Mutating an antibody Fv against an Opitutae carrier domain

The starting design is an antibody Fv modelled with both chains resting on the helices and loops of its target, a carrier domain-containing protein from Opitutae. The target sequence may represent just one domain of that protein.

Target: MPSKQEIETLVLETVSLLAKDFEIPTLETPNSDSLLFGPEAPLDSMALVNLIADLEDATLEAFGASITLADEKAMSARTSPFKDVQSITAAIAERL

Starting design: VH: QVQLVQSGAEVKKPGSSVKVSCKASGGTLSLPEDSWVRQAPGQGLEYLGYIFPDFGVIRYNQKFKGRVTITADKSTSTAYMELSSLRSEDTAVYYCARQPFDNRGPITFGYWGQGTMVTVSS VL: DVVMTQSPLSLPVTLGQPASISCRSSQSLERGRRPGFLYWFQQRPGQSPRRLIYKVSNRSSGVPDRFSGSGSGTDFTLKISRVEAEDVGVYYCMQSVKSTRTFGQGTKLEIK

All structures here, and all gains, losses or ties in binding, are computed rather than measured. Numbering runs sequentially along each chain, with binder residues labelled heavy or light.

Heavy Glu33 and Tyr50 hydrogen-bond to target Ser45, while heavy Phe52, Phe55 and Val57 gather around target Phe37. Heavy Phe101 lies on a nonpolar patch formed by target Leu48, Val49, Ile52 and Met75. The light chain brings arginines and a lysine to an acidic surface around target Phe22. Each mutant is built from, and compared with, the best design so far, called the working design.

The first mutant combines heavy p.Gly56Pro and light p.Arg34Ile. The glycine only grazes target Pro39, whereas the arginine forms salt bridges with target Asp21 and Asp54, lies against Phe22 and hydrogen-bonds to Asn50. Predicted binding is greatly reduced, and the complex can no longer be modelled reliably. Isoleucine cannot pair with acids, and proline may distort CDR-H2, so either could be responsible.

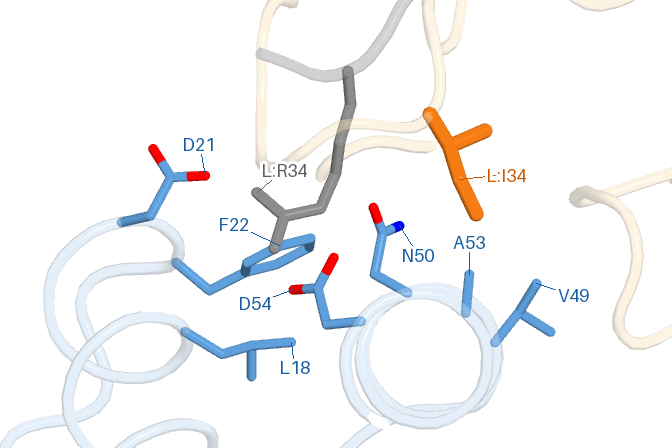
Light p.Arg34Ile, with the old side chain gray, the new one orange, and target residues including Asp21, Phe22, Asn50 and Asp54 blue. These views use one predicted model apiece and draw its polar contacts as dashes; a bond that most other predictions lack is treated as absent in the text.

Heavy p.Asn103Tyr and p.Ile107Leu both alter CDR-H3. The asparagine touches target Ile52 and Ala70 and hydrogen-bonds to Glu56; the isoleucine has no lasting contact. Predicted binding is essentially unchanged, and neither mutation is kept. Tyrosine retains the asparagine's contacts and adds target Val49, while leucine reaches target Met46 and Val49. Extra contact alone is apparently not enough.

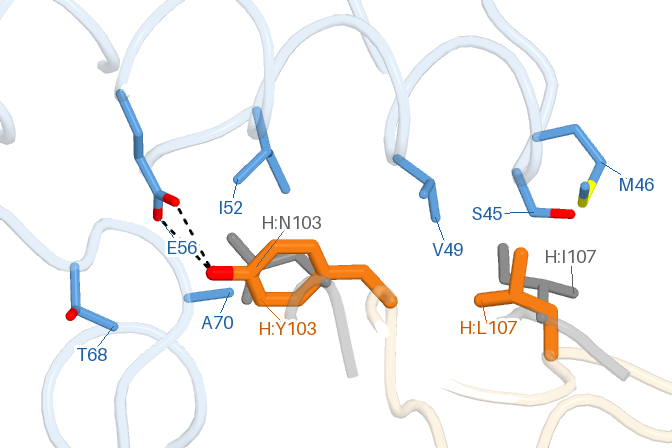
Heavy p.Asn103Tyr and p.Ile107Leu with target Met46, Val49, Ile52, Glu56 and Ala70.

Heavy p.Tyr50Phe is paired with light p.Phe37Met. The tyrosine rests on target Ser45 and hydrogen-bonds to its backbone, and light Phe37 lies against target Phe22 and Asn50. The result is a large reduction in predicted binding, with no dependable placement of the Fv. Losing the tyrosine hydroxyl may remove an anchor, although trading the light-chain ring for a flexible side chain could matter as much.

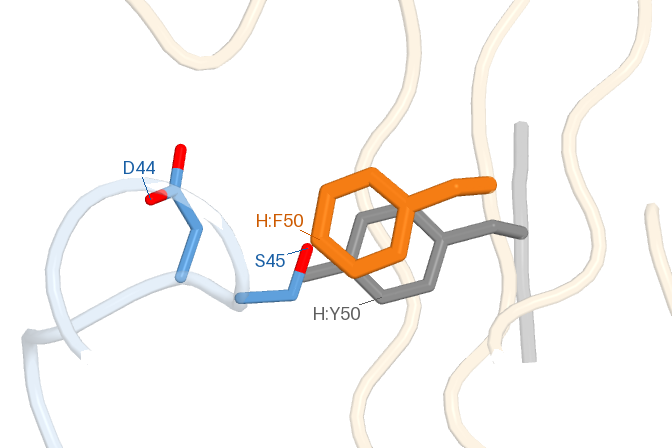
Heavy p.Tyr50Phe beside target Asp44 and Ser45.

The next mutant carries light p.Arg31Ser and p.Ser96Tyr. The arginine touches target Asp21 and Phe22 and hydrogen-bonds to the Asp21 backbone; light Ser96 meets target Met46. Predicted binding holds about level, so the starting design stays. The new serine preserves the backbone bond, and tyrosine adds a hydrogen bond to target Asp44 while still touching Met46. Gains and losses may cancel.

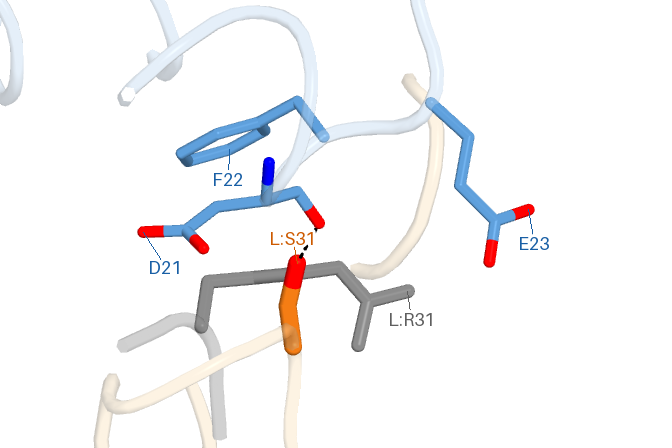
Light p.Arg31Ser beside target Asp21, Phe22 and Glu23.

Heavy p.Arg104His replaces a CDR-H3 residue that has no persistent contact with the target. Predicted binding is improved, and this mutant becomes the working design. Histidine makes no steady contact either, so the contacts do not explain the gain. A shorter, largely neutral side chain may suit the loop better.

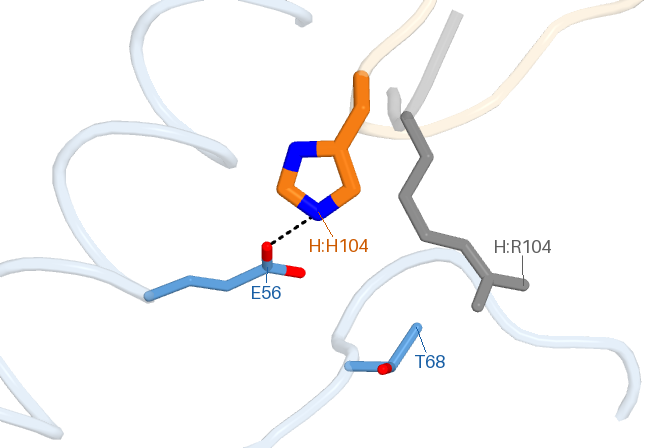
Heavy p.Arg104His with target Glu56 and Thr68.

Heavy p.Leu31Ile and light p.Ser96Val are then made together. The leucine sits against target Met75, and the serine now only brushes target Met46. The pair reduces predicted binding. Isoleucine still meets target Met75 and valine settles on Met46, but light Arg34 and Ser99 lose their packing against target Asn50 and Asp44, respectively. Both new side chains branch close to the backbone, and either might disturb its loop.

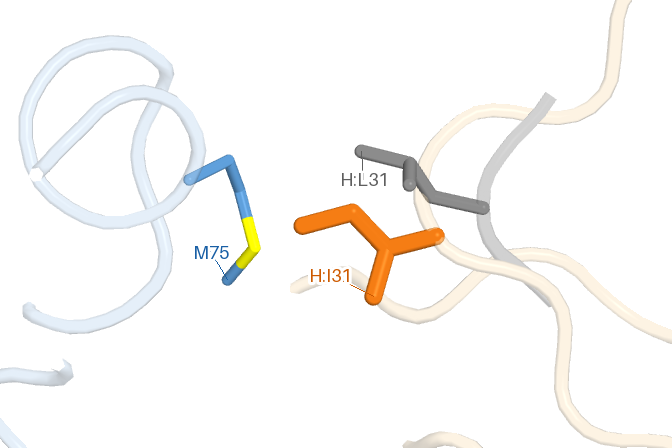
Heavy p.Leu31Ile beside target Met75.

Light p.Ser96Val, at the edge of target Met46, is next combined with heavy p.Pro53Ala, at a position without regular target contact. Predicted binding is reduced. Valine again meets target Met46 and alanine finds no partner, while light Arg34 leaves target Asp21 and Phe22 for Asp57. The valine is common to this loss and the previous one, but removing a proline could also loosen CDR-H2.

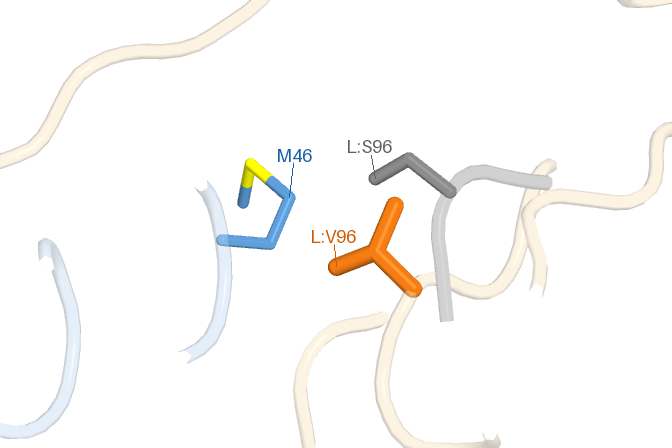
Light p.Ser96Val beside target Met46.

Heavy p.Asp54Ser changes a residue that scarcely reaches target Met75. This single mutation reduces predicted binding. Serine is just as peripheral, although the salt bridge from light Lys98 to target Glu23 disappears. The local contacts offer no explanation; perhaps the aspartate helps to shape its loop.

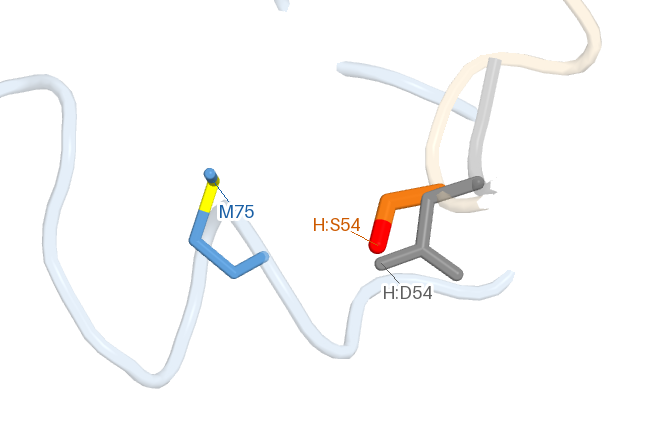
Heavy p.Asp54Ser with target Met75.

Heavy p.Leu31Ile is now made alone, replacing the leucine that rests on target Met75. Predicted binding is reduced here too. That contact survives, but across the interface light Arg34 loses contacts with target Asp21, Phe22 and Asn50 as light Arg31 gains salt bridges. Since leucine and isoleucine are isomers, side-chain shape probably matters here, perhaps by affecting how the Fv sits.

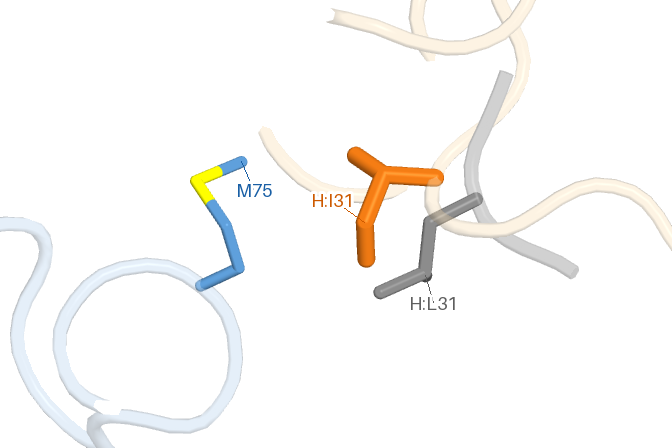
Heavy p.Leu31Ile and target Met75.

Light p.Arg31Lys exchanges the arginine lying against target Asp21 and Phe22 for another basic residue. A reduction in predicted binding follows. Lysine touches the same residues, but hydrogen bonds are lost from heavy Arg59 to the target Leu43 backbone and from heavy Asn103 to target Glu56. Serine was tolerated here alongside light p.Ser96Tyr, so the cost may be indirect and need not imply a strict requirement for arginine.

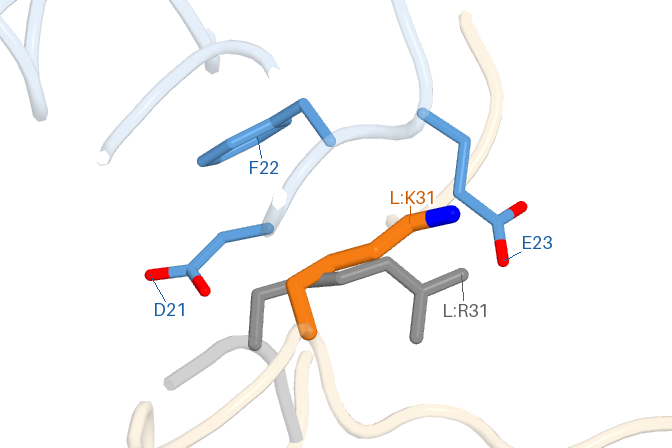
Light p.Arg31Lys beside target Asp21, Phe22 and Glu23.

Heavy p.Phe52Met comes together with heavy p.Asn103Pro. The phenylalanine contacts target Phe37 and Ser45, and the asparagine hydrogen-bonds to target Glu56. Together they improve predicted binding, and both join heavy His104 in the working design. The Fv shifts on the target: methionine stays against target Phe37, while proline fits against target Ile52, Ala70 and Met75. Heavy Tyr50 also gains a further hydrogen bond to target Ser45. Proline may stiffen CDR-H3 while matching a nonpolar surface, but its contribution cannot be separated from that of methionine.

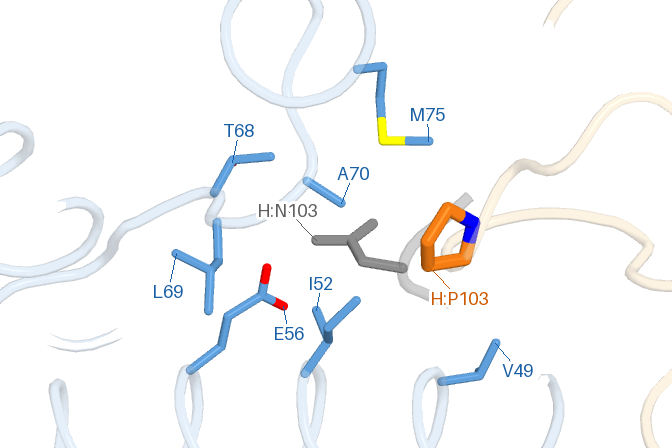
Heavy p.Asn103Pro among target Ile52, Glu56, Ala70 and Met75.

On this background, heavy p.Leu31Ile and p.Asp54Ser are combined. The leucine still touches target Met75, and the aspartate has no stable contact. Predicted binding is reduced, as it was with each separately. Contacts at the mutated positions stay the same, but heavy Tyr50 loses its added bond and heavy Arg59 no longer rests on target Asp44, again suggesting an indirect effect.

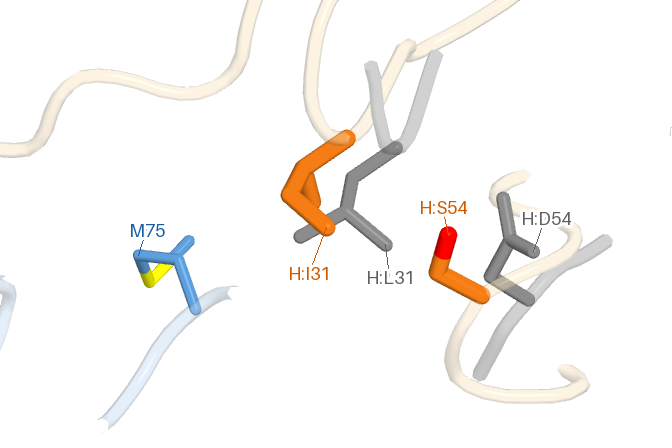
Heavy p.Leu31Ile and p.Asp54Ser with target Met75.

Another mutant joins heavy p.Leu31Ile, at the contact with target Met75, to light p.Arg34His. In the shifted pose, this arginine lies along target Ala53 and forms salt bridges with Asp54 and Asp57. The combination reduces predicted binding. Isoleucine keeps its contact, and histidine touches target Asp21, Phe22 and Asn50 and hydrogen-bonds to Asp54, but the salt bridges are gone. Lost charge is a plausible cause, though the isoleucine has already been unfavorable alone.

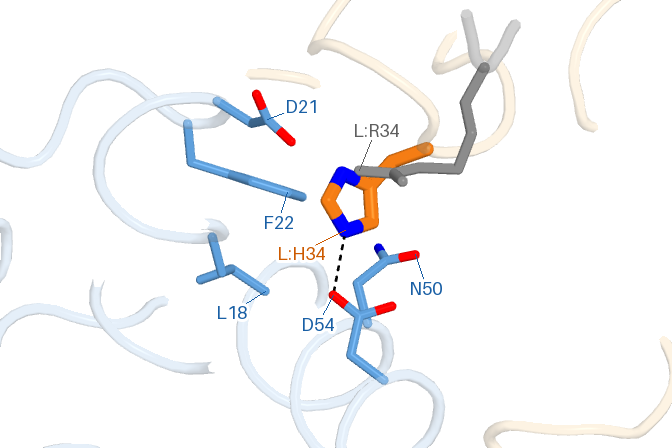
Light p.Arg34His, with the old binder laid onto the new pose, near target Asp21, Phe22, Asn50 and Asp54.

Light p.Ser99Ile alters a CDR-L3 residue that now only skims target Asp44. Predicted binding stays much the same, and the mutation is not carried forward. Isoleucine makes equally little contact, which suggests that this position has room to spare.

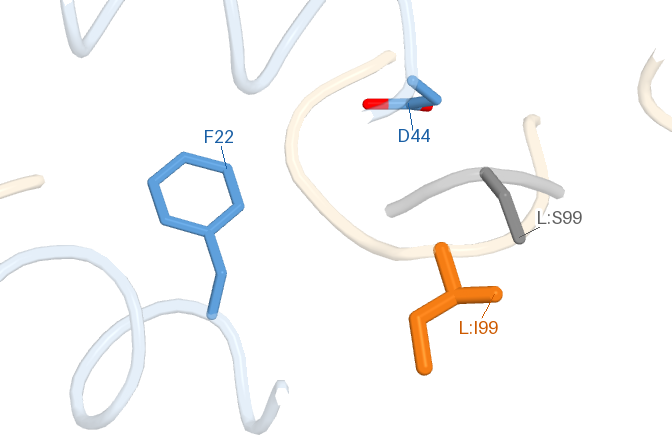
Light p.Ser99Ile with target Phe22 and Asp44.

Heavy p.Phe101Tyr adds a hydroxyl to the ring covering target Leu48, Val49 and Met75. There is no appreciable change in predicted binding, so phenylalanine stays. Tyrosine preserves the packing and hydrogen-bonds to the target Ser45 backbone. That bond may merely repay the cost of removing the hydroxyl from water.

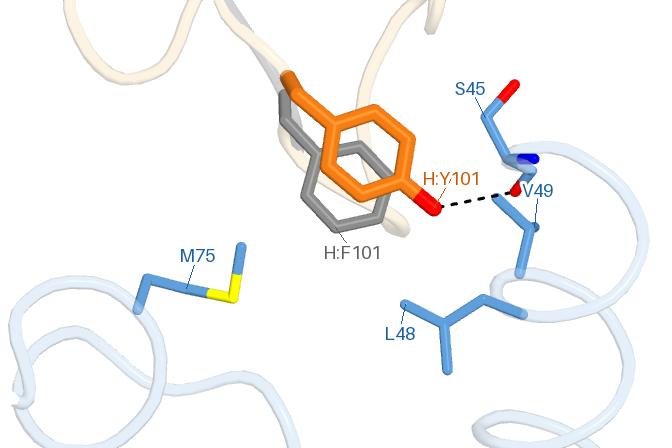
Heavy p.Phe101Tyr among target Ser45, Leu48, Val49 and Met75.

Heavy p.Phe55Leu accompanies light p.Val97Leu. The phenylalanine leans on target Phe37, and the valine hardly reaches target Phe22. Predicted binding is about unchanged, and neither is adopted. Heavy Leu55 only grazes target Phe37 and Pro39, while the backbone of light Leu97 hydrogen-bonds to target Asn50, possibly offsetting the lost aromatic packing.

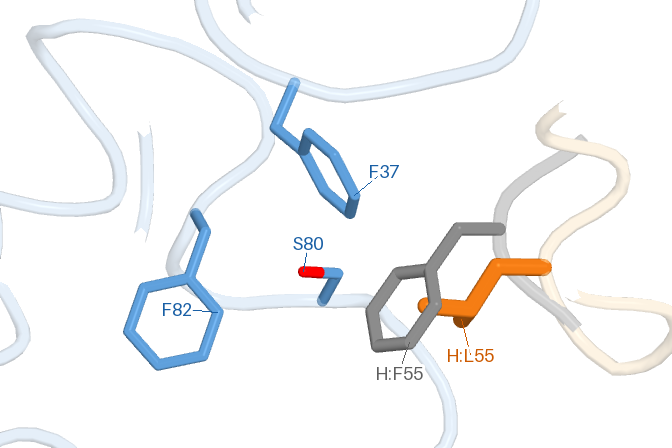
Heavy p.Phe55Leu with target Phe37, Ser80 and Phe82.

Heavy p.Arg59Gln and light p.Arg34Thr each remove a positive charge. The heavy arginine hydrogen-bonds to the backbone of target Ala41 and Leu43 and touches Asp44; the light one pairs with target Asp54 and Asp57. Predicted binding is reduced. Glutamine retains only the contact with target Asp44, and threonine just brushes target Ala53. These shorter, neutral residues probably lack the necessary reach and charge, though their separate costs are unknown.

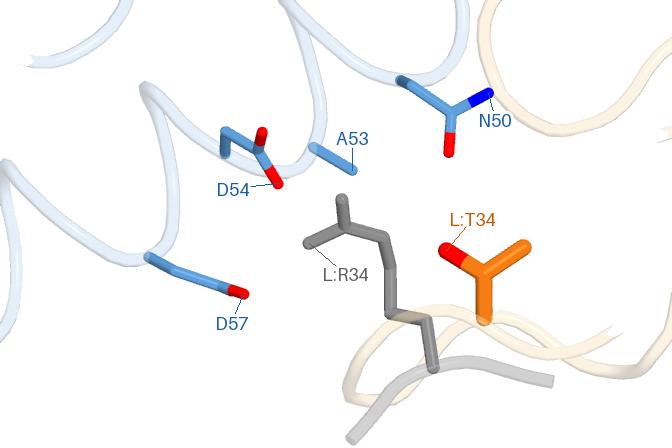
Light p.Arg34Thr with target Asn50, Ala53, Asp54 and Asp57.

The best design overall carries heavy p.Phe52Met, p.Asn103Pro and p.Arg104His, with the light chain unaltered. Its predicted binding is greatly improved over the start, and its interface is modelled with confidence. In this complex, heavy His104 hydrogen-bonds to target Glu56 and touches Ala70.

Final design: VH: QVQLVQSGAEVKKPGSSVKVSCKASGGTLSLPEDSWVRQAPGQGLEYLGYIMPDFGVIRYNQKFKGRVTITADKSTSTAYMELSSLRSEDTAVYYCARQPFDPHGPITFGYWGQGTMVTVSS VL: DVVMTQSPLSLPVTLGQPASISCRSSQSLERGRRPGFLYWFQQRPGQSPRRLIYKVSNRSSGVPDRFSGSGSGTDFTLKISRVEAEDVGVYYCMQSVKSTRTFGQGTKLEIK

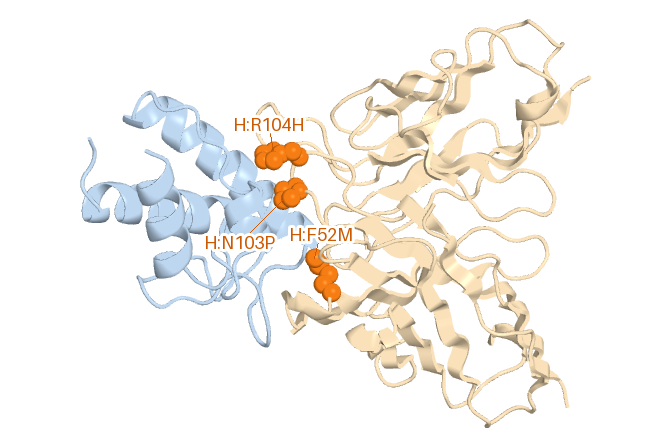
The final complex, with the target pale blue, the binder pale orange and the side chains that differ from the start as orange spheres.

Against this target, the predictions favor a hydrogen-bonded center flanked by nonpolar packing and positive charge. At the center, heavy Glu33, heavy Tyr50 and light Arg101 offer polar groups to target Ser45, while the long heavy Arg59 reaches the neighboring backbone. Hydrophobic residues at heavy 52, 55 and 57 cover target Phe37. The patch spanning target Leu48, Val49, Ile52, Ala70 and Met75 suits leucine at heavy 31, phenylalanine or tyrosine at heavy 101, and proline at heavy 103 when paired with heavy Met52. Histidine is preferred to arginine at heavy 104. Light Arg31 and Arg34 supply the charge for target Asp21, Asp54 and Asp57.

The predictions disfavor heavy Ile31, heavy Ser54 and light Lys31, each of which is costly alone. Every mutant that replaces light Arg34, heavy Tyr50 or heavy Arg59, or introduces light Val96, also has reduced predicted binding, although always alongside another mutation. On this evidence, preserving the existing polar anchors is favored over simply adding contacts.